# Antibody Fv variants against a pyridoxamine 5'-phosphate oxidase N-terminal domain-containing protein

The target is a pyridoxamine 5'-phosphate oxidase N-terminal domain-containing protein from Bacteria candidate phyla.

Target sequence: MALNKSEITKLLSKEQLVYIATVKQNGNPHIAPIWFVYHQGKIYFETDKTTVKFGNIKRHNRIALCFSGKPGYIIEGSVEWWVEKEAPVPFRKLLWEKYGKDMDDSYITEKTYIFEVIPEKEMSWHYAPGWD

Starting Fv, numbered sequentially along each chain: VH: QVQLVQSGAEVKKPGASVKVSCKASGYTFTDYLMHWVRQAPGQGLEWMGRIIIEFDVTKYAPRLQDRVTMTRDTSTSTVYMELSSLRSEDTAVYYCARIAVPGDDYWGQGTTVTVSS VL: DVVMTQSPLSLPVTLGQPASISCKSSQSIVNRRGKTLLNWFQQRPGQSPRRLIYWLSNRDSGVPDRFSGSGSGTDFTLKISRVEAEDVGVYYCMQGLKGLYTFGQGTRLEIK

This is the structural model for those sequences.
Amino acid sequence: MALNKSEITKLLSKEQLVYIATVKQNGNPHIAPIWFVYHQGKIYFETDKTTVKFGNIKRHNRIALCFSGKPGYIIEGSVEWWVEKEAPVPFRKLLWEKYGKDMDDSYITEKTYIFEVIPEKEMSWHYAPGWD
Amino acid sequence: QVQLVQSGAEVKKPGASVKVSCKASGYTFTDYLMHWVRQAPGQGLEWMGRIIIEFDVTKYAPRLQDRVTMTRDTSTSTVYMELSSLRSEDTAVYYCARIAVPGDDYWGQGTTVTVSS
Amino acid sequence: DVVMTQSPLSLPVTLGQPASISCKSSQSIVNRRGKTLLNWFQQRPGQSPRRLIYWLSNRDSGVPDRFSGSGSGTDFTLKISRVEAEDVGVYYCMQGLKGLYTFGQGTRLEIK
């Protein structure tokens, strides 16, 4: 059974990692754990221009996200991005509110790019009763 | 261009408090953190804490957590460090510092605080 | 919680010769983005400190290229390829994991 909106909101509000898959220039997969925020029904994440995932996205705007929590949730799609000062959300504040106890200060001071996830396909499921 | 100008030297008795100011100019005050670092005579650098100016959020060195308070006033671009229950071992030069990562750092001129009976 | 241990604590060097300063952390100081949160500072006699290196190996503006930082795991090194008279002072490493910062004890560099 797929998740309803309330279940998705609860999952995405949890302090957790998401795993992002991107496609390298040679066609091979790349996967990395990232932090994310959920704001006004949308998922945002950050990375700087020197990362493998940024280069992959810039060449081929395709991603998949696998959320580490329960219940299960996977998104496939693309992204739109901005330099941080142009982003449509107060990303640093939202990130601090969600993960601040585990952040080093580079997450506040480093100039970065903010990505909005554009879902094209979503898959979700509940686990069997008693599987937490 | 970027300047951090600190308040003047202080002489205090044990048990008193001291409040050192650090006025910033030449940059967007709220875009950066401010650190406080002290150095006792003939000793190394000791990190005291830092404040995230935009959010008014602090972290302090565990040794000092019960005695130090850092605040800021965005209307005057000024950071304050208050150290209470002073002891003779608090005699030191106190620096404010804008330590950006990435970016360059800038330090105040230092404020000498002497604690003596 | 993270202890930074420098060696040597005193480093006499002949002018024009290389110098090397070691710093060891008590645990990993790598964040989730893969950045090594190590900084190097210089304090010349009678002056405020000045940062030389951030994130292991990145030089600040105006820092001569004779200064370089490197390291792996918990072992870090500041190198000066040819010591000049103005390099006299105390050098500190500093880490910033989780927004809590600690300095090493300092290494006093002197011309012999």
């Amino acid at each position: 059974m797929a998740l309803n909106k309330s279940e998705i909101t609860k999952l995405l509000s949890k302090e957790q990692l998401v795993y992002i898959a991107t496609v390298k220039q040679n066609g091979n997969p790349h996967i990395a754990p990232i932090w994310f925020v959920y704001h006004q029904g949308k998922i945002y994440f950050e990375t700087d221009k020197t990362t493998v995932k940024f280069g992959n996205i810039k060449r081929h705007n395709r991603i998949a996200l696998c959320f580490s929590g329960k219940p299960g949730y996977i998104i496939e799609g693309s992204v739109e991005w901005w330099v941080e000062k142009e982003a449509p959300v107060p990303f640093r504040k939202l990130l601090w509110e969600k993960y601040g106890k585990d952040m080093d200060d580079s997450y506040i001071t480093e100039k970065t790019y903010i990505f909005e996830v554009i879902p094209e396909k979503e898959m979700s499921w509940h686990y069997a009763p008693g599987w937490d | 261009q970027v300047q951090l100008v600190q308040s003047g030297a202080e002489v205090k008795k044990p048990g008193a408090s001291v409040k050192v100011s650090c006025k910033a100019s030449g940059y967007t005050f709220t875009d950066y953190l401010m650190h406080w670092v002290r150095q006792a005579p003939g000793q190394g650098l000791e990190w005291m804490g830092r404040i995230i100016i935009e959010f008014d959020v602090t972290k302090y060195a565990p040794r000092l957590q019960d005695r130090v308070t850092m605040t800021r006033d965005t209307s005057t671009s000024t950071v304050y460090m208050e150290l209470s229950s002073l002891r003779s071992e608090d005699t030191a030069v106190y620096y404010c510092a804008r330590i950006a990562v990435p970016g360059d750092d800038y330090w105040g001129q230092g404020t000498t605080v002497t604690v003596s009976s | 919680d993270v202890v930074m241990t420098q060696s040597p604590l005193s480093l006499p060097v002949t002018l024009g010769q290389p110098a090397s300063i070691s710093c060891k952390s008590s645990q990993s100081i790598v964040n989730r983005r893969g950045k090594t949160l190590l900084n190097w500072f210089q304090q010349r006699p009678g002056q405020s400190p000045r940062r030389l290196i951030y994130w292991l190996s990145n030089r600040d503006s105006g820092v001569p290229d004779r200064f370089s930082g490197s390291g792996s795991g918990t072992d870090f090194t500041l190198k000066i390829s040819r010591v000049e008279a103005e390099d006299v002072g105390v050098y500190y490493c500093m880490q910033g994991l989780k927004g809590l910062y600690t300095f090493g004890q300092g290494t006093r560099l002197e011309i012999k």

The structures and binding outcomes described here are all computed predictions, and none has been measured.

## Light-chain G96K and Y101L

Together, light-chain G96K and Y101L are predicted to weaken binding greatly. In the starting design, Gly96 only grazes target Asp104, while Tyr101 lies against target Asp105 and hydrogen bonds to it. The variant cannot be placed reliably on the target, so its contacts are unknown. Leucine cannot supply that hydrogen bond, and lysine may crowd the space beside it, but neither effect is isolated. The starting design stays.

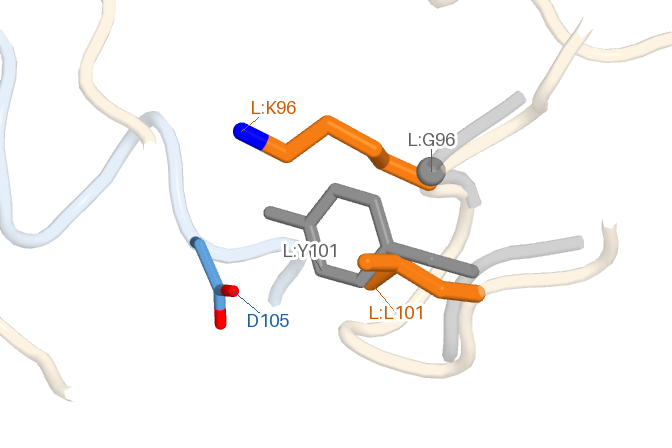
Light-chain G96K and Y101L near target Asp105, with old side chains in gray, new ones in orange and target residues in blue. The close-ups each come from a single predicted structure, whose polar contacts are dashed; the text follows the consensus of the predictions, so the two can differ.

## Light-chain R32F and K35R

With light-chain R32F and K35R, the modelled interface improves. Arg32 rests on target Leu17 and Trp35, whereas Phe32 also covers Pro33 and Ile34 in the same nonpolar patch. Light-chain Lys35 makes only glancing contact, but Arg35 forms salt bridges with target Asp48 and Glu110, perhaps because its broad guanidinium group can span the acids. Either swap could supply the gain, and both are carried forward.

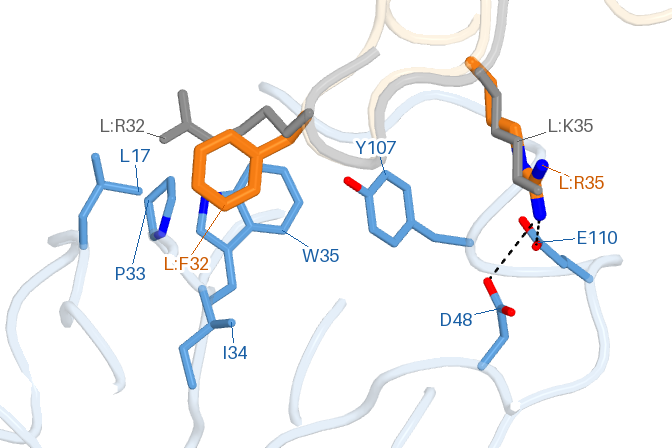
Light-chain R32F and K35R with target Leu17, Pro33, Ile34, Trp35, Asp48 and Glu110.

## Light-chain F32Y and G96H

The variant carrying light-chain F32Y and G96H is expected to be a weaker binder than the best design so far. Tyr32 keeps target Trp35 but loses Leu17, Pro33 and Ile34, suggesting that its hydroxyl suits this patch poorly. Light-chain His96, like glycine, hardly reaches target Asp104, and light-chain Asn31 loses its hydrogen bond to target Ser106. Neither swap is kept.

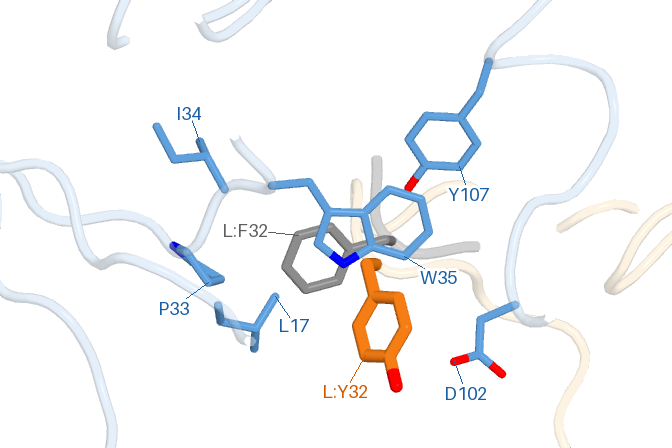
Light-chain F32Y beside target Leu17, Pro33, Ile34 and Trp35.

## Heavy-chain I52V and A57 from V57A, with light-chain F32L

Combining heavy-chain I52V and V57A with light-chain F32L gives a predicted gain. Leu32 covers the same target patch as phenylalanine, so an aromatic ring seems unnecessary. Heavy-chain Val52 keeps target Ile108 but gives up Trp96, which heavy-chain Ala57 still touches as valine did. Heavy-chain Leu33 now reaches target Ile108 too. Smaller side chains may let the surfaces settle together, though the contacts do not single out a cause. All three swaps enter the best design so far.

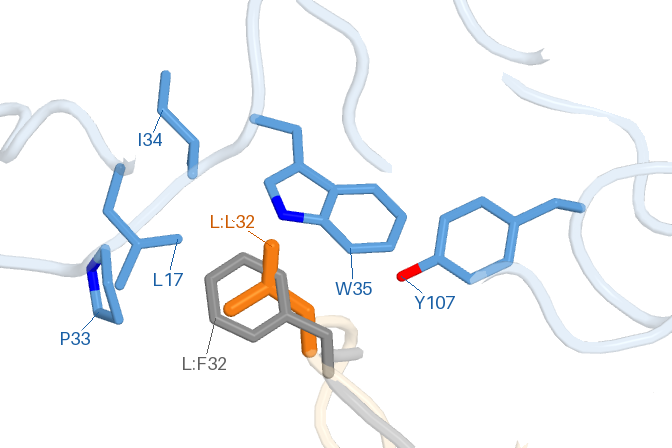
Light-chain F32L beside target Leu17, Pro33, Ile34 and Trp35.

## Light-chain L37A

Light-chain L37A is predicted to be strongly deleterious. Leu37 sits against target Asp104, while alanine makes no lasting contact, and light-chain Lys98 also loses its packing against target Asp102. The leucine's bulk probably helps seat this target loop, even though its partner is charged. Leu37 stays.

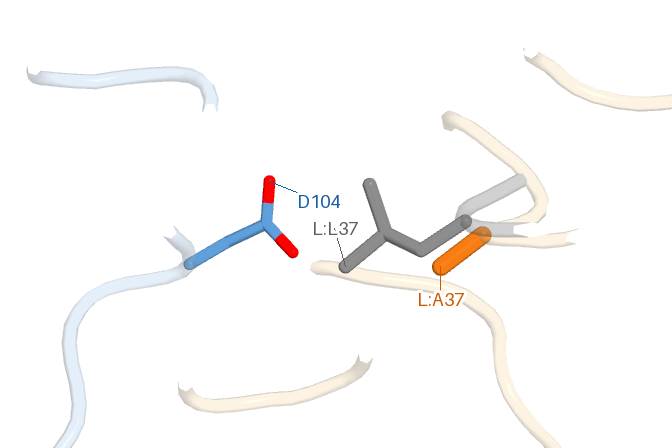
Light-chain L37A next to target Asp104.

## Heavy-chain V52I

The reversal heavy-chain V52I is predicted to be neutral. Both side chains rest on target Ile108, and isoleucine does not recover its earlier contact with Trp96. This suggests that the earlier three-swap gain owes more to heavy-chain V57A, light-chain F32L or both. The best design so far keeps valine.

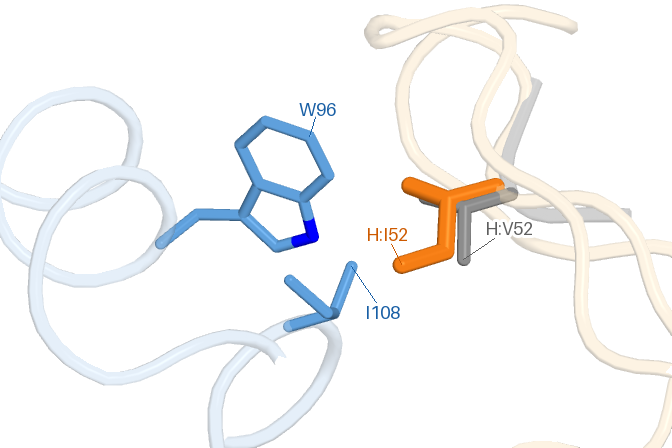
Heavy-chain V52I with target Trp96 and Ile108.

## Heavy-chain D31N and light-chain L32Y

Pairing heavy-chain D31N with light-chain L32Y brings a predicted loss. Heavy-chain Asp31 only brushes target Ile108, and asparagine has no stable contact. The clearer change is at light-chain Tyr32, which holds target Leu17 and Trp35 but lets go of Pro33 and Ile34. Reduced coverage of the patch is again the likelier cause, and both swaps are dropped.

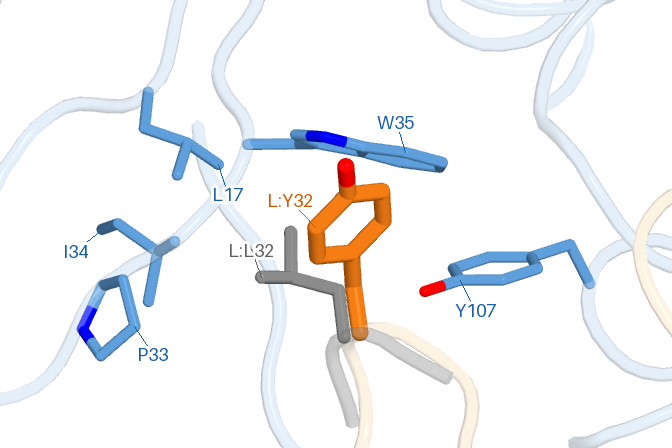
Light-chain L32Y with target Leu17, Pro33, Ile34 and Trp35.

## Heavy-chain A57S and V101Y, with light-chain L32Y

When heavy-chain A57S and V101Y accompany light-chain L32Y, the modelled interface deteriorates. Heavy-chain Ser57 still meets target Trp96. Heavy-chain Tyr101 keeps valine's backbone hydrogen bond to target Thr109, adding packing on Asp105 and Ser106 and a backbone-to-backbone bond with Glu110. Light-chain Tyr32, however, retains only Trp35 of the target patch. That loss may outweigh the additions, although the heavy-chain swaps could carry costs of their own. None is retained.

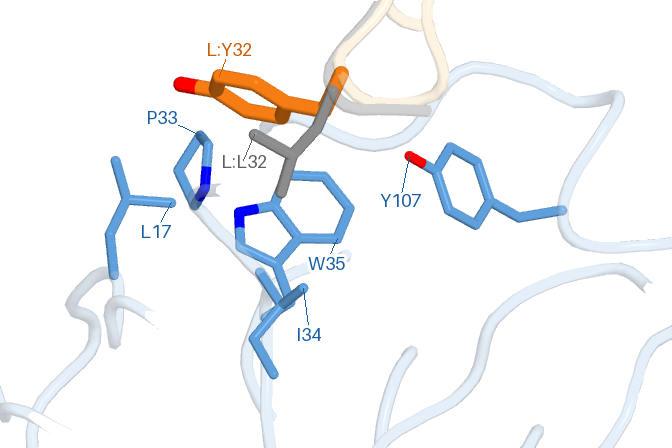
Light-chain L32Y near target Leu17, Pro33, Ile34, Trp35 and Tyr107.

## Heavy-chain P102Y and light-chain K98A

Heavy-chain P102Y with light-chain K98A is predicted to weaken binding. Ala98 still touches target Asp102 but cannot form lysine's salt bridge. Heavy-chain Tyr102 lies on target Glu110 as proline does, yet its neighbour, heavy-chain Val101, loses the backbone hydrogen bond to target Thr109. The missing charge or a shifted loop could be responsible, and the variant is set aside.

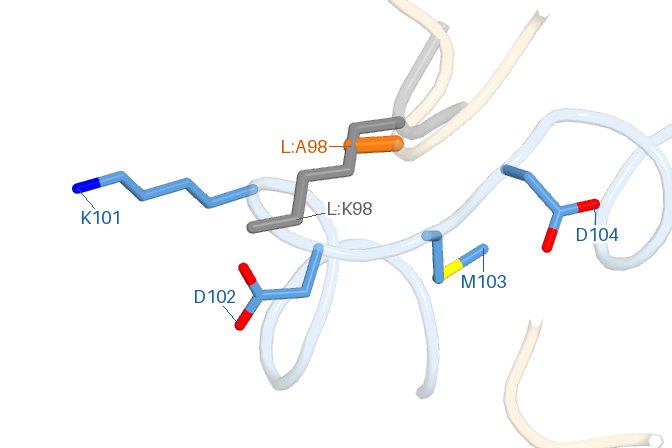
Light-chain K98A beside target Lys101, Asp102, Met103 and Asp104.

## Heavy-chain V101P

On its own, heavy-chain V101P is predicted to be beneficial. Proline preserves the backbone hydrogen bond to target Thr109, and the new contacts appear elsewhere. Heavy-chain Ala100 meets target Asp105, heavy-chain Pro102 reaches target Thr109, and heavy-chain Lys59 hydrogen bonds to the backbone of target Met103. Proline restricts backbone rotation, so it may hold CDR-H3 in a shape that fits the target. The swap joins the best design so far.

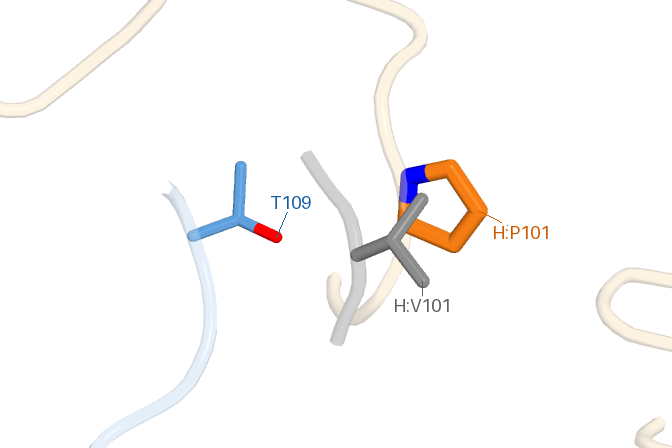
Heavy-chain V101P next to target Thr109.

## Light-chain R35F, K98G and Y101F

Light-chain R35F, K98G and Y101F together produce a large predicted loss. Phe35 trades the salt bridges with target Asp48 and Glu110 for packing on Ser106. Light-chain Gly98 gives up the bridge to target Asp102, and light-chain Phe101 stays against target Asp105 without a hydroxyl to bond to it. Light-chain Arg33 also loses its bridge to target Glu110. Each swap takes a polar partner from a target carboxylate, a plausible shared explanation, though their separate costs are unknown. All are discarded.

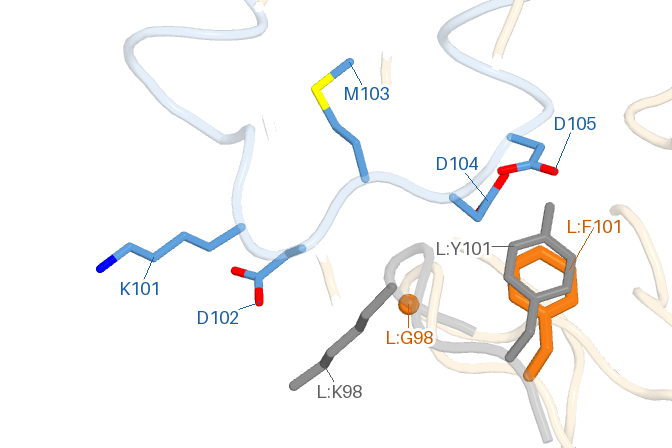
Light-chain K98G and Y101F along target residues Lys101 to Asp105.

## Heavy-chain L33F and F55Y

With heavy-chain L33F and F55Y, the Fv is expected to be a much weaker binder. Phe33 adds target Asp104 to leucine's contacts with Asp105 and Ile108. Heavy-chain Tyr55 gains a hydrogen bond to the backbone of target Lys93 but leaves Arg92. Meanwhile, heavy-chain Arg50 loses its salt bridge with target Asp105, and heavy-chain Val52 comes off target Ile108. The added bulk may displace useful neighbours, so new contacts need not mean a better fit. Neither swap goes forward.

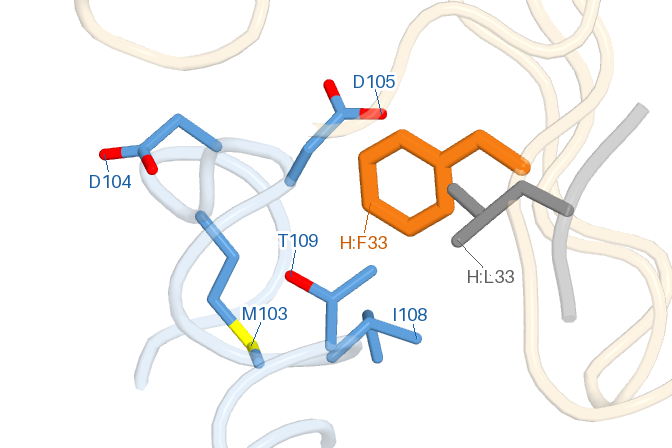
Heavy-chain L33F among target Met103, Asp104, Asp105, Ile108 and Thr109.

## Light-chain W55P

The light-chain swap W55P is predicted to be deleterious. Tryptophan's broad ring lies against target Ser106 and Glu110, whereas proline keeps no steady hold on the target. Heavy-chain His35 also loses its hydrogen bond to target Asp105. Lost packing is the simplest explanation, although proline may distort CDR-L2 as well. Light-chain Trp55 remains.

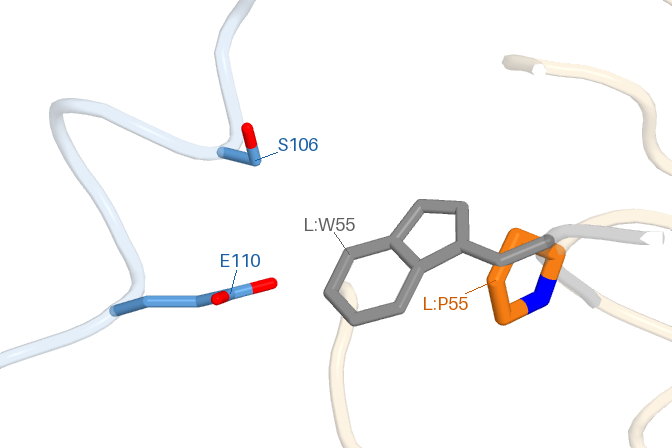
Light-chain W55P with target Ser106 and Glu110.

## Heavy-chain D104P and light-chain L32R

After heavy-chain D104P and light-chain L32R, the modelled interface deteriorates. Heavy-chain position 104 has no persistent target contact with either residue. Light-chain Arg32 touches target Leu17 and Trp35 but misses Pro33 and Ile34, just as in the starting design. A charged side chain appears to suit this nonpolar patch less well than leucine does. The pair is not adopted.

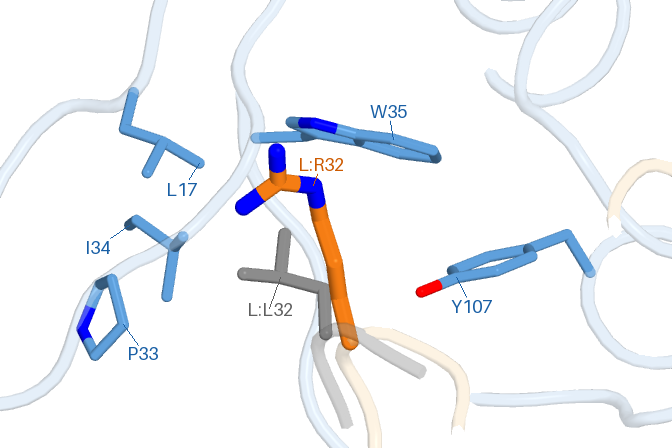
Light-chain L32R beside target Leu17, Pro33, Ile34 and Trp35.

## Light-chain N31R, R33N and K98R

Introducing light-chain N31R, R33N and K98R is predicted to weaken binding sharply. Arg31 gains a salt bridge with target Asp104 and contacts with Tyr107. Light-chain Asn33, though, loses everything arginine provides: salt bridges with target Glu46 and Glu110, hydrogen bonds to Ser106 and packing on Tyr107. Light-chain Arg98 touches target Asp102 without lysine's salt bridge, despite having the same charge. R33N looks the most costly but is not isolated. The best design so far is unchanged.

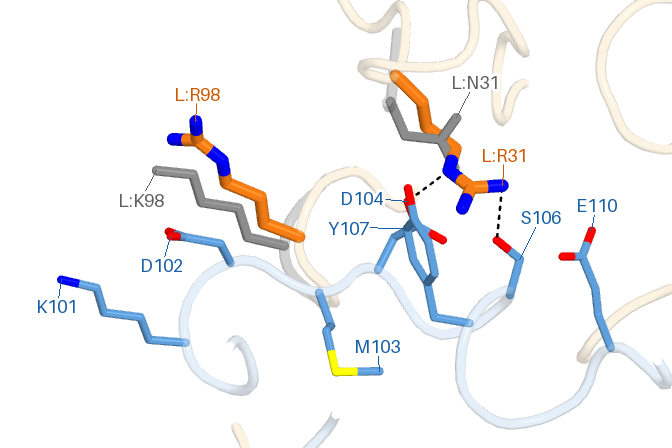
Light-chain N31R and K98R with target Asp102, Asp104, Ser106, Tyr107 and Glu110.

## Heavy-chain D104P

Taken alone, heavy-chain D104P is predicted to be neutral. Neither aspartate nor proline engages the target steadily here. This points to light-chain L32R as the likely cause of the predicted loss when the two are paired. Aspartate is kept.

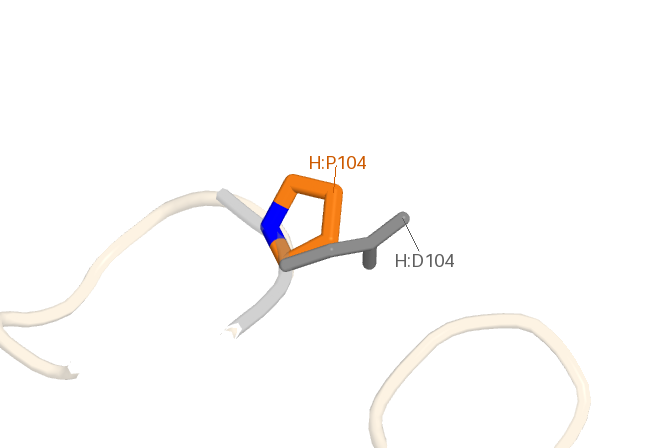
Heavy-chain D104P, with no target residue near enough to be drawn.

## The design with heavy-chain I52V, V57A and V101P and light-chain R32L and K35R

The best design overall carries heavy-chain I52V, V57A and V101P with light-chain R32L and K35R. It is expected to be a much stronger binder than the starting Fv, and its interface is modelled with confidence.

Final sequence: VH: QVQLVQSGAEVKKPGASVKVSCKASGYTFTDYLMHWVRQAPGQGLEWMGRIVIEFDATKYAPRLQDRVTMTRDTSTSTVYMELSSLRSEDTAVYYCARIAPPGDDYWGQGTTVTVSS VL: DVVMTQSPLSLPVTLGQPASISCKSSQSIVNLRGRTLLNWFQQRPGQSPRRLIYWLSNRDSGVPDRFSGSGSGTDFTLKISRVEAEDVGVYYCMQGLKGLYTFGQGTRLEIK

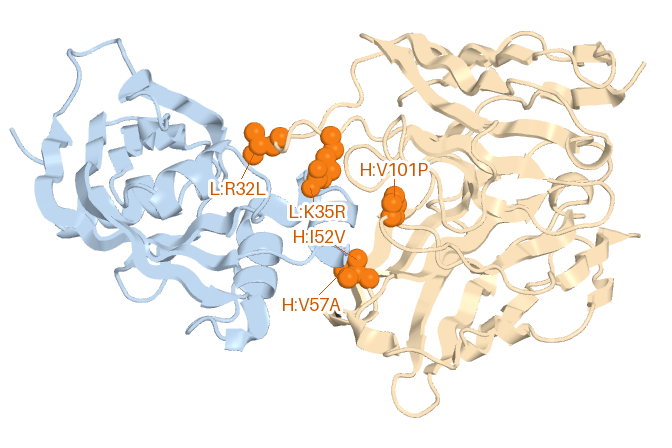
The whole final complex, with the target in pale blue, the binder in pale orange and the side chains that differ from the start as orange spheres.

## What the predictions favor for this target

The predictions favor positive charges and hydrogen-bond donors facing the target's acids. Light-chain Arg33 pairs with target Glu46 and Glu110, light-chain Arg35 with target Asp48 and Glu110, and light-chain Lys98 with target Asp102. Heavy-chain His35 and Arg50 and light-chain Tyr101 converge on target Asp105.

The target's nonpolar patch of Leu17, Pro33, Ile34 and Trp35 is best covered by leucine or phenylalanine at light-chain position 32. Every variant introducing tyrosine or arginine there is a predicted loss, though always alongside other swaps. Single swaps support keeping the bulk of light-chain Leu37 and Trp55, and placing proline at heavy-chain position 101.

Near target Trp96 and Ile108, the models favor modest nonpolar side chains: heavy-chain Leu33, Ala57 and either valine or isoleucine at position 52. They argue against enlarging heavy-chain Leu33 and Phe55 together, and against giving up established salt bridges for extra contacts elsewhere.